Scientist: The target is an IS4 family transposase from Thiorhodococcus drewsii, possibly just one domain of it: MQWAVSVPSPSRSVCSQGGDYVLGLKGNQSTLQEPVEDFFTTAVAGQFAGVAHAYTEETDKDHGRLEIRRYWIMEDLRTLPNAARWAGLRSIGMVERTCWQDGVQSVEQRDFIASIGADAQRFATAVRGTGA

The starting design is a 93-residue minibinder: NGFLLEMRMFLRKFKKALEEDPEIDPKPAKRFRKFLGYFEEKLDKVEEEEENGEDEEELEEDLEEAMILFYLMQPFYQMFKAQKEERQRRRQQ

Predicted structure:
């Protein structure tokens, strides 16, 4: 399984190679960045009511630092004719990183598109492999 | 062709459902409308590119993005419906 990091929207060449991808949207100025970010902001605020998803989280403690990474990934169950095959895209994902250090909290959200199903552990593994 | 028509029909359905829900909370309503704006803008661009006979690669990229937004619109619509149903249940209690 191969991963692509911080690249533009998936292309046909990526889909035709048979490899899976998890692509970050932040910082590449994709027209999808804002819609996907807004989707997850809305979903979190509504506690994902009506949205099938997978979730996992990781906690890391190290000498006065606490970091929590929360992962959400969802896949739309309605299939467009040939859409998944055409684009290879199956899911969108979001990672929320909350860090507490020296009495200071920071929160970062990163949004992704991916060719994998809604498997939170697989998503988390892919994101960790990109250094995110 | 058939994909674009289906996407347009769903877009109209969702826009109409939002207009017919006067009790929706303003924040979710704003986000739903903003998302539909992204999608409509992309569909307009794809249709313009087809009419003008523009670069096939650019058309394919824009169509791919339109399809991604269409996939995303479906769970967005389910969220809207779930939130509406919850408001109706609370009112009946």
């Amino acid at each position: 399984m191969q991963w692509a990091v911080s690249v533009p929207s998936p292309s046909r060449s990526v889909c035709s190679q048979g490899g899976d991808y998890v692509l970050g949207l932040k910082g590449n100025q994709s027209t999808l960045q804002e819609p996907v970010e807004d989707f997850f902001t809305t979903a979190v605020a509504g506690q994902f009511a009506g949205v099938a998803h997978a979730y996992t989280e990781e906690t890391d403690k190290d000498h006065g630092r606490l970091e929590i990474r929360r992962y959400w990934i969802m896949e739309d169950l309605r299939t467009l004719p040939n859409a998944a095959r055409w684009a290879g895209l199956r899911s969108i994902g979001m990672v929320e990183r909350t860090c507490w250090q020296d009495g200071v909290q920071s929160v970062e959200q990163r949004d992704f598109i991916a060719s994998i199903g809604a498997d939170a552990q697989r998503f988390a593994t892919a994101v960790r492999g990109t250094g995110a | 062709n058939g994909f674009l028509l289906e996407m347009r029909m769903f877009l109209r359905k969702f826009k109409k459902a939002l207009e017919e829900d006067p009790e929706i909370d303003p924040k979710p309503a704003k986000r739903f409308r903003k998302f539909l704006g992204y999608f409509e803008e992309k569909l307009d661009k794809v249709e313009e590119e087809e009419e003008n006979g523009e670069d096939e690669e650019e058309l394919e990229e824009d169509l791919e993005e339109a399809m991604i937004l269409f996939y995303l619109m479906q769970p967005f619509y389910q969220m809207f419906k779930a939130q509406k149903e919850e408001r109706q249940r609370r009112r009946q209690q």

Where does it sit?

Colleague: Mainly the binder's second and third helices lie against the target's helical stretch from Leu32 to Gly46 and nearby loops, including Leu77 to Leu89. The surface is largely hydrophobic, with charged residues such as Asp38 and Arg85. All structures and outcomes here are computed predictions, untested by experiment.

Scientist: The first trial is F3Y/F70L. Phe3, in the binder's first helix, touches target Pro81, and Phe70, in the third, touches target Leu80. What happens?

Colleague: Predicted affinity falls sharply, and the binder has no reliable placement. Either the added hydroxyl or the lost ring could be responsible.

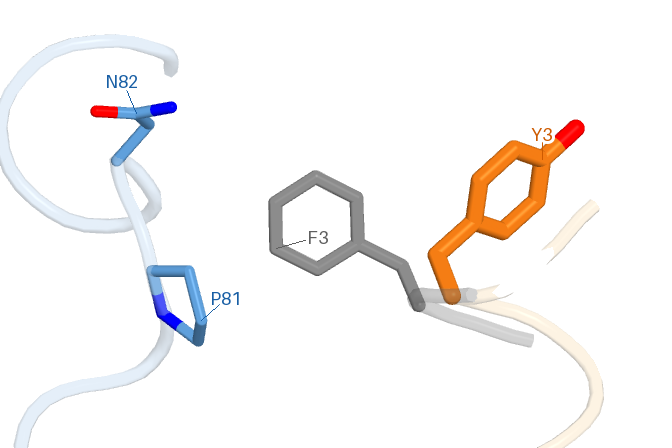
F3Y laid onto the earlier pose near target Pro81 and Asn82, with the old side chain gray, the new one orange and target residues blue. Only one of the repeated predictions is pictured each time, with dashes for its possible hydrogen bonds; the text goes by what most predictions agree on, which may be fewer bonds.

Scientist: What about F76L? That third-helix ring rests on target Phe39 and Thr42.

Colleague: It ranks better and becomes the working design. Leu76 keeps the Phe39 contact, and binder Pro75 now reaches target Val51. A smaller hydrophobic side chain may let the helix settle more comfortably.

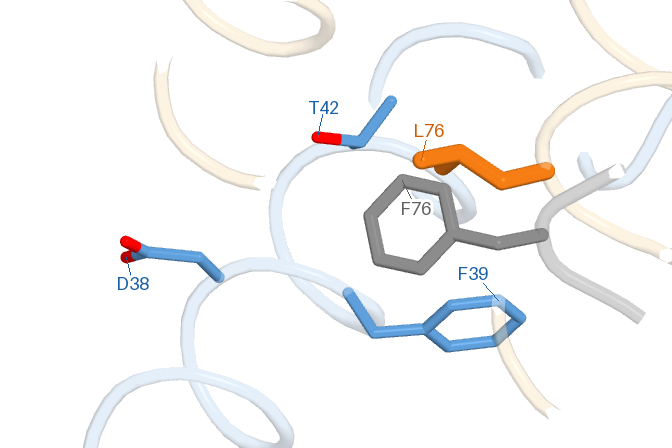
F76L beside target Asp38, Phe39 and Thr42.

Scientist: Next is K34R/L72W. Lys34, in the second helix, forms a salt bridge with target Asp38, while Leu72 contacts target Leu77 and Ile92.

Colleague: The pair ranks far worse, with no dependable pose. Arginine keeps the charge, so I suspect tryptophan crowds a leucine-sized space, but neither is tested alone.

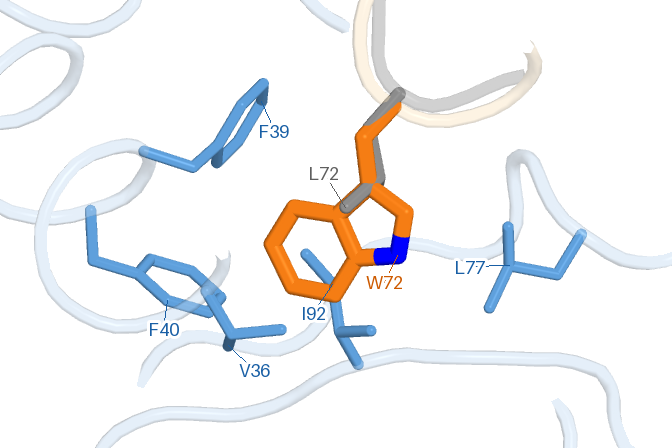
L72W laid onto the earlier pose among target Val36, Phe39, Phe40, Leu77 and Ile92.

Scientist: And F70L alone? In the working design, Phe70 has no stable contact with the target.

Colleague: Predicted affinity decreases. Leu70 makes no lasting contact either, so the interface offers little explanation. The ring may support the binder's own fold.

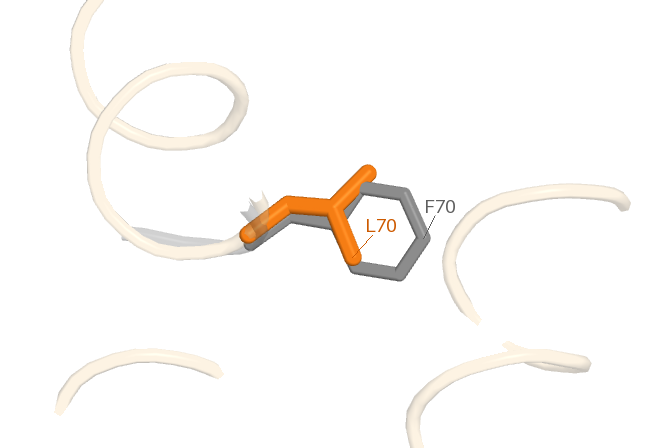
F70L, with no target residue near enough to draw.

Scientist: How does Y71L/L76G fare? Tyr71 lies against target Leu77 and Leu80, and Leu76 against target Phe39.

Colleague: There is a large fall in predicted affinity, and the pose becomes uncertain. Glycine removes the side chain covering Phe39 and tends to destabilize helices, though Leu71 may contribute.

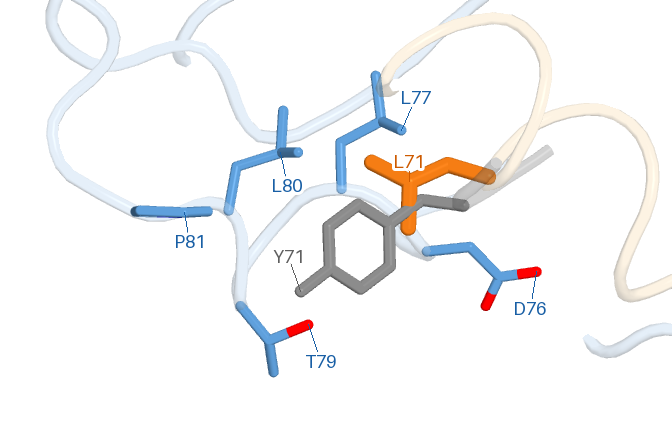
Y71L laid onto the earlier pose near target Asp76, Leu77 and Leu80.

Scientist: Take Y38M. This second-helix tyrosine sits on target Glu34, Pro35 and Asp38, and hydrogen-bonds to Asp38.

Colleague: That substitution alone ranks far worse, leaving no convincing complex. Methionine has neither the flat ring nor the hydroxyl, and this partly acidic patch probably suits their combination.

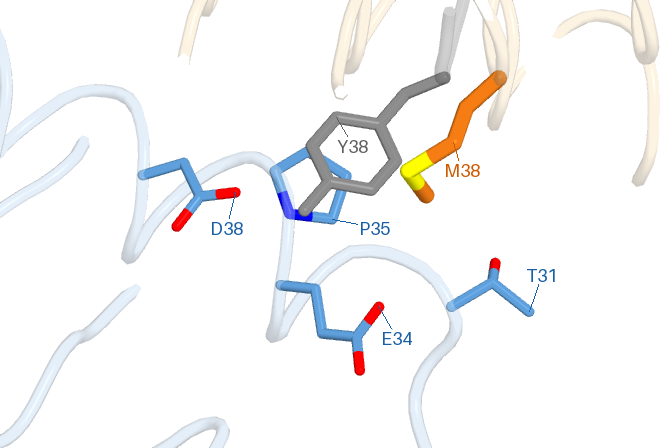
Y38M laid onto the earlier pose beside target Thr31, Glu34, Pro35 and Asp38.

Scientist: What does E57I/Y71N do? Glu57, in the third helix, makes no steady target contact, and Tyr71 still touches target Leu77 and Leu80.

Colleague: Predicted affinity rises, and both enter the working design. Ile57 also lacks stable contacts, while Asn71 meets target Asp76. A small polar side chain may suit this loop's edge, but the credit cannot be divided.

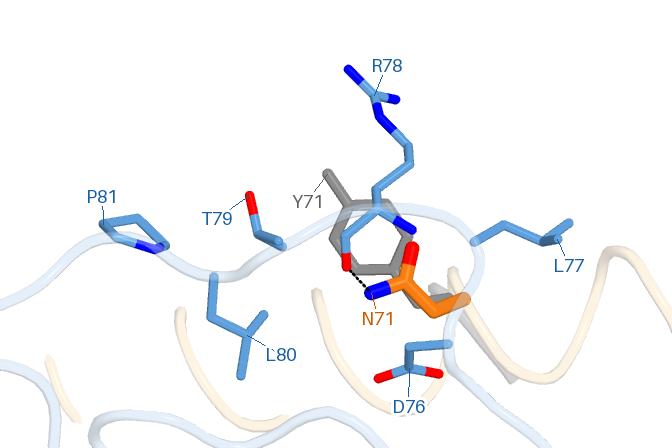
Y71N beside the target loop from Asp76 to Pro81.

Scientist: Then F3P/E65F? Phe3 only grazes target Arg78. Glu65, in the third helix, hydrogen-bonds to target Thr31 and pairs with target Arg85.

Colleague: The ranking is essentially unchanged, so neither is kept. Pro3 holds no contact, and Phe65 lies against target Thr31, Leu32 and Trp86. New hydrophobic packing may offset the lost polar bonds.

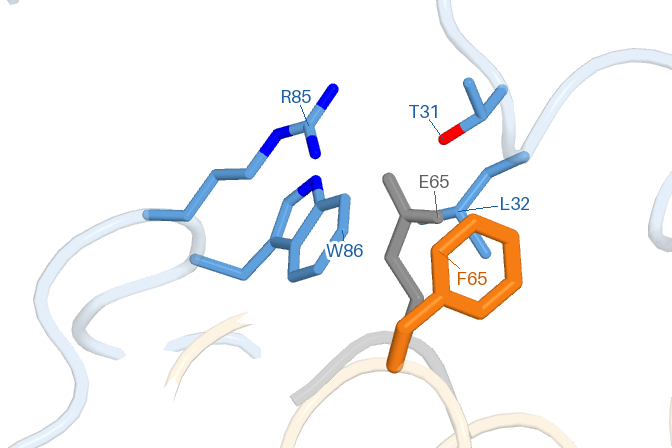
E65F among target Thr31, Leu32, Arg85 and Trp86.

Scientist: Consider F3E/N71V, with Phe3 brushing target Arg78 and Asn71 against target Asp76.

Colleague: This ranks worse. Glu3 finds no steady partner. Val71 recovers the contacts with target Leu77 and Leu80, but binder Met67 loses Leu80. Valine's poor helix-forming tendency might matter, as might the new charge on Glu3.

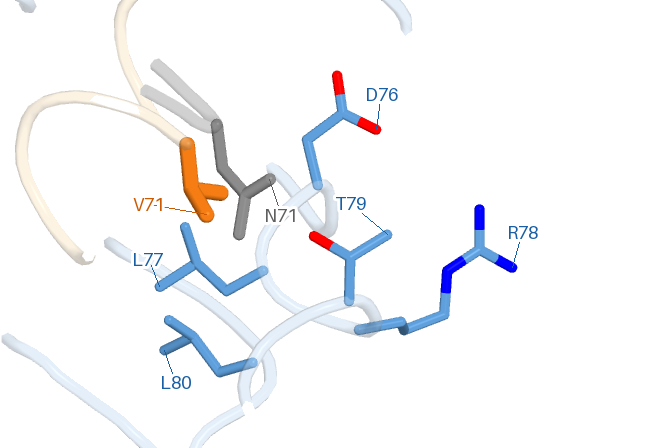
N71V beside the target loop from Asp76 to Leu80.

Scientist: Further along the third helix is Q78K/M79L. Gln78 skims target Ala49 and Gly50, and Met79 contacts target Phe39, Ala43 and Val51.

Colleague: Predicted affinity increases, and the working design takes both. Lys78 remains marginal, while Leu79 lies against target Thr42, Ala43, Gly46, Phe48 and Ala49. That fit plausibly outweighs the loss of the bonds from binder Lys34 and Tyr38 to target Asp38, though leucine's effect is not isolated.

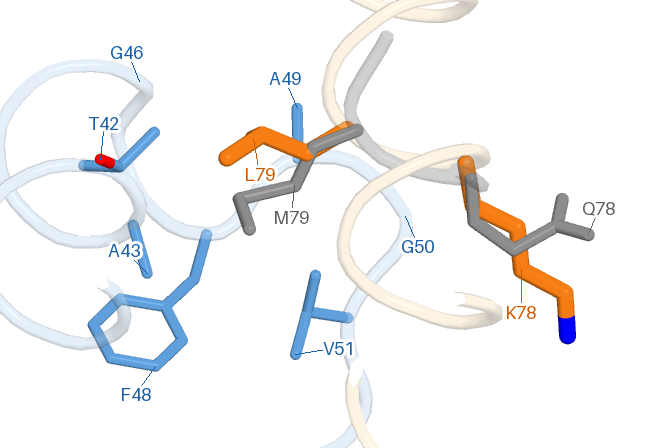
M79L and Q78K near target Thr42, Ala43, Gly46 and Phe48 to Val51.

Scientist: What about F35Y/L79P? Leu79 occupies that patch. Phe35, in the second helix, touches target Pro35 and Phe39, and its backbone hydrogen-bonds to target Asp38.

Colleague: Predicted affinity falls steeply, with no trustworthy pose. Proline could disrupt the helix and give up leucine's packing, while tyrosine might bury an unpaired hydroxyl.

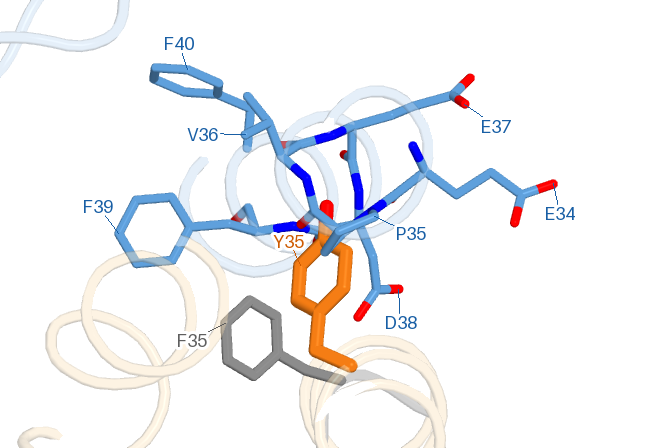
F35Y laid onto the earlier pose beside target Glu34 to Phe40.

Scientist: And E61P/E65R? Glu61 leans on target Arg85. Glu65 contacts and hydrogen-bonds to target Thr31 and the backbone of Leu32.

Colleague: They rank far worse. Pro61 has no lasting contact, Arg65 retains only Leu32, and binder Glu64 loses its hold on target Ala83 and Ala84. Proline may distort the helix, and replacing acids with proline and a positive charge near Arg85 is probably unfavorable.

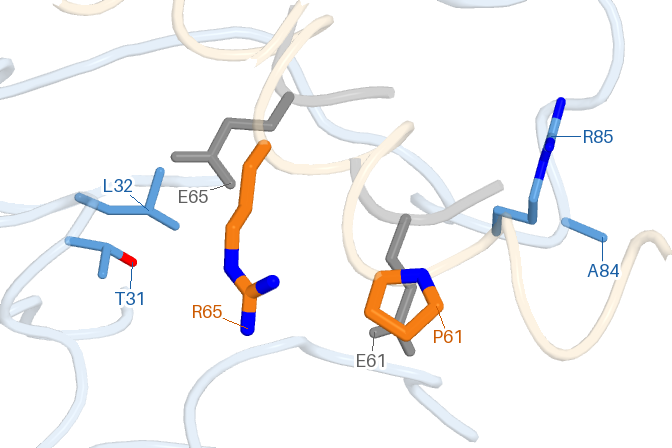
E65R and E61P near target Thr31, Leu32, Ala84 and Arg85.

Scientist: How about I68V? Ile68, in the third helix, nestles among target Leu32, Leu80, Trp86 and Leu89.

Colleague: Predicted affinity decreases, even though binder Lys34 and Tyr38 regain their bonds to target Asp38. Val68 reaches only Leu32, so it apparently underfills this hydrophobic pocket.

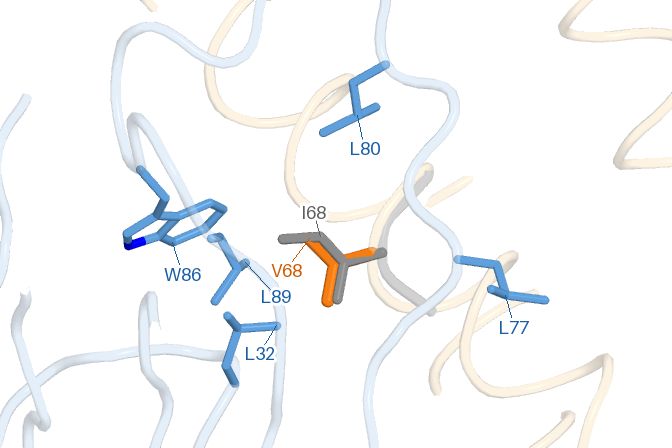
I68V among target Leu32, Leu77, Leu80, Trp86 and Leu89.

Scientist: D62A changes a third-helix residue with no stable target contact. Does it matter?

Colleague: It ranks worse, although Ala62 makes no steady contact either. Binder Glu64 loses a hydrogen bond to the target's Ala84 backbone, while the side-chain bonds to Asp38 return. These shifts give no clear cause.

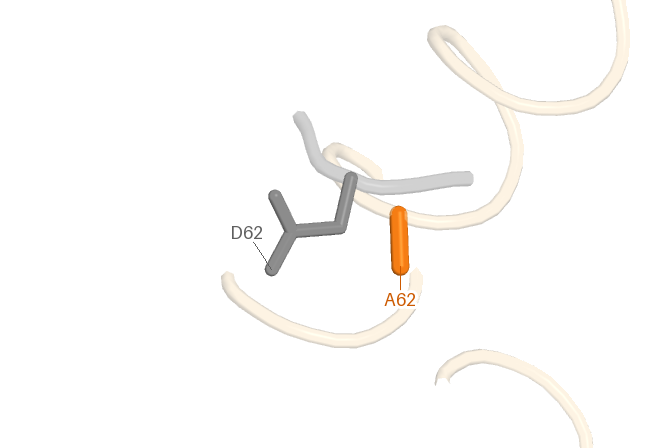
D62A, with no target residue close enough to show.

Scientist: Now I68V/P75N/Q83L. Ile68 fills its pocket, Pro75 touches target Phe39, Val51 and Met74, and Gln83 grazes target Thr42 and Gly46.

Colleague: Predicted affinity rises, and all three join the working design. Val68 again reaches only Leu32, Asn75 keeps proline's partners, and Leu83 brushes target Gly46 and Ala49. Because I68V alone ranks worse, the gain probably involves the other substitutions. Removing proline may relieve strain in the helix.

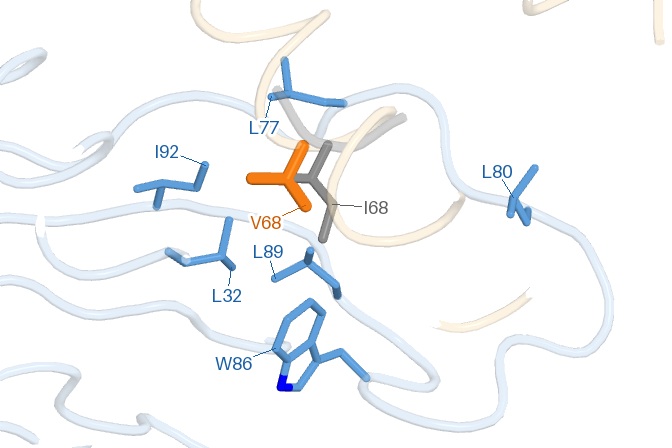
I68V near target Leu32, Leu77, Leu80, Trp86, Leu89 and Ile92.

Scientist: What of E65M/M67Q/N75Y? On the target, Glu65 bonds to Thr31 and Arg85 and touches Leu32 and Trp86. Met67 covers Arg78 and Leu80, and Asn75 meets Phe39, Val51 and Met74.

Colleague: The combination ranks worse. Met65 keeps the packing without the polar bonds, and Gln67 loses Leu80. Tyr75 adds a hydrogen bond to the target's Glu75 backbone, but binder Leu69 and Leu72 lose target Leu32 and Val36, respectively. Poorer hydrophobic packing may outweigh the new bond.

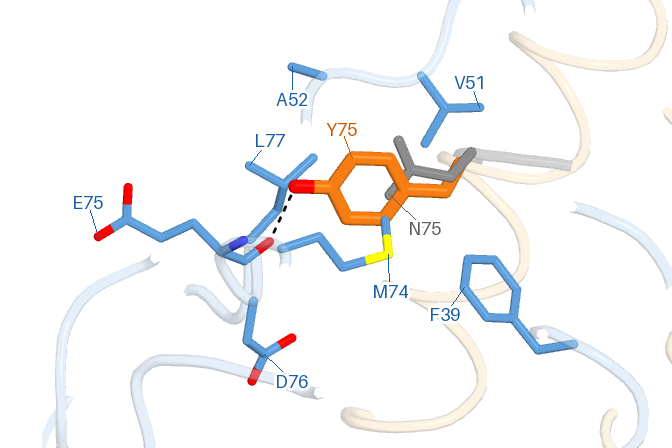
N75Y near target Phe39, Val51, Ala52 and Met74 to Leu77.

Scientist: Which design is best overall?

Colleague: The one carrying E57I/I68V/Y71N/P75N/F76L/Q78K/M79L/Q83L. It ranks far better than the start and has a confidently predicted interface. Its sequence is: NGFLLEMRMFLRKFKKALEEDPEIDPKPAKRFRKFLGYFEEKLDKVEEEEENGEDEIELEEDLEEAMVLFNLMQNLYKLFKALKEERQRRRQQ

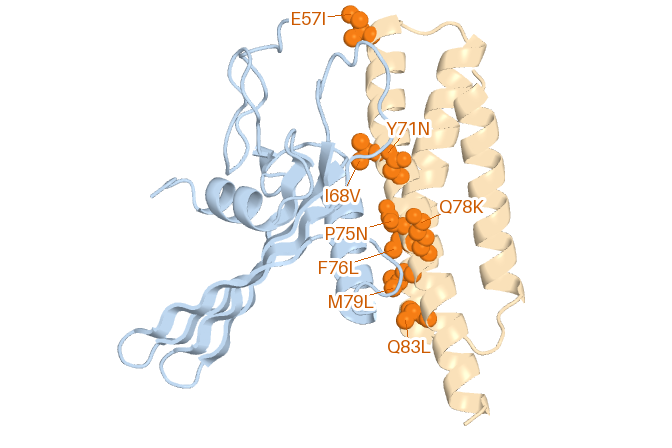
The final complex, with the target pale blue, the binder pale orange and side chains differing from the start as orange spheres.

Scientist: So what does this target want from a binder?

Colleague: The predictions favor medium-sized hydrophobic side chains along the third helix: Leu69, Leu72, Leu76 and Leu79 over the target surface around Leu32, Phe39 and Phe48, with Met67 on target Leu80. At binder position 68, isoleucine is preferred to valine in the direct comparison. The second helix contributes the Phe35 and Tyr38 rings over target Pro35, and Lys34 opposite target Asp38.

Polar residues suit the edges. Binder Asn71 and Glu64 hydrogen-bond to the target's loop backbone, and Glu65 pairs with target Arg85, though phenylalanine seems tolerated at 65. Asparagine at 75 also features in the best design.

The predictions argue against replacing binder Tyr38 with methionine, or casually changing Phe70 and Asp62, which matter despite lacking steady target contacts. With less certainty, since these come in combinations, avoid new prolines or glycines in the third helix, tryptophan at 72, and arginine at 65 near the target's Arg85.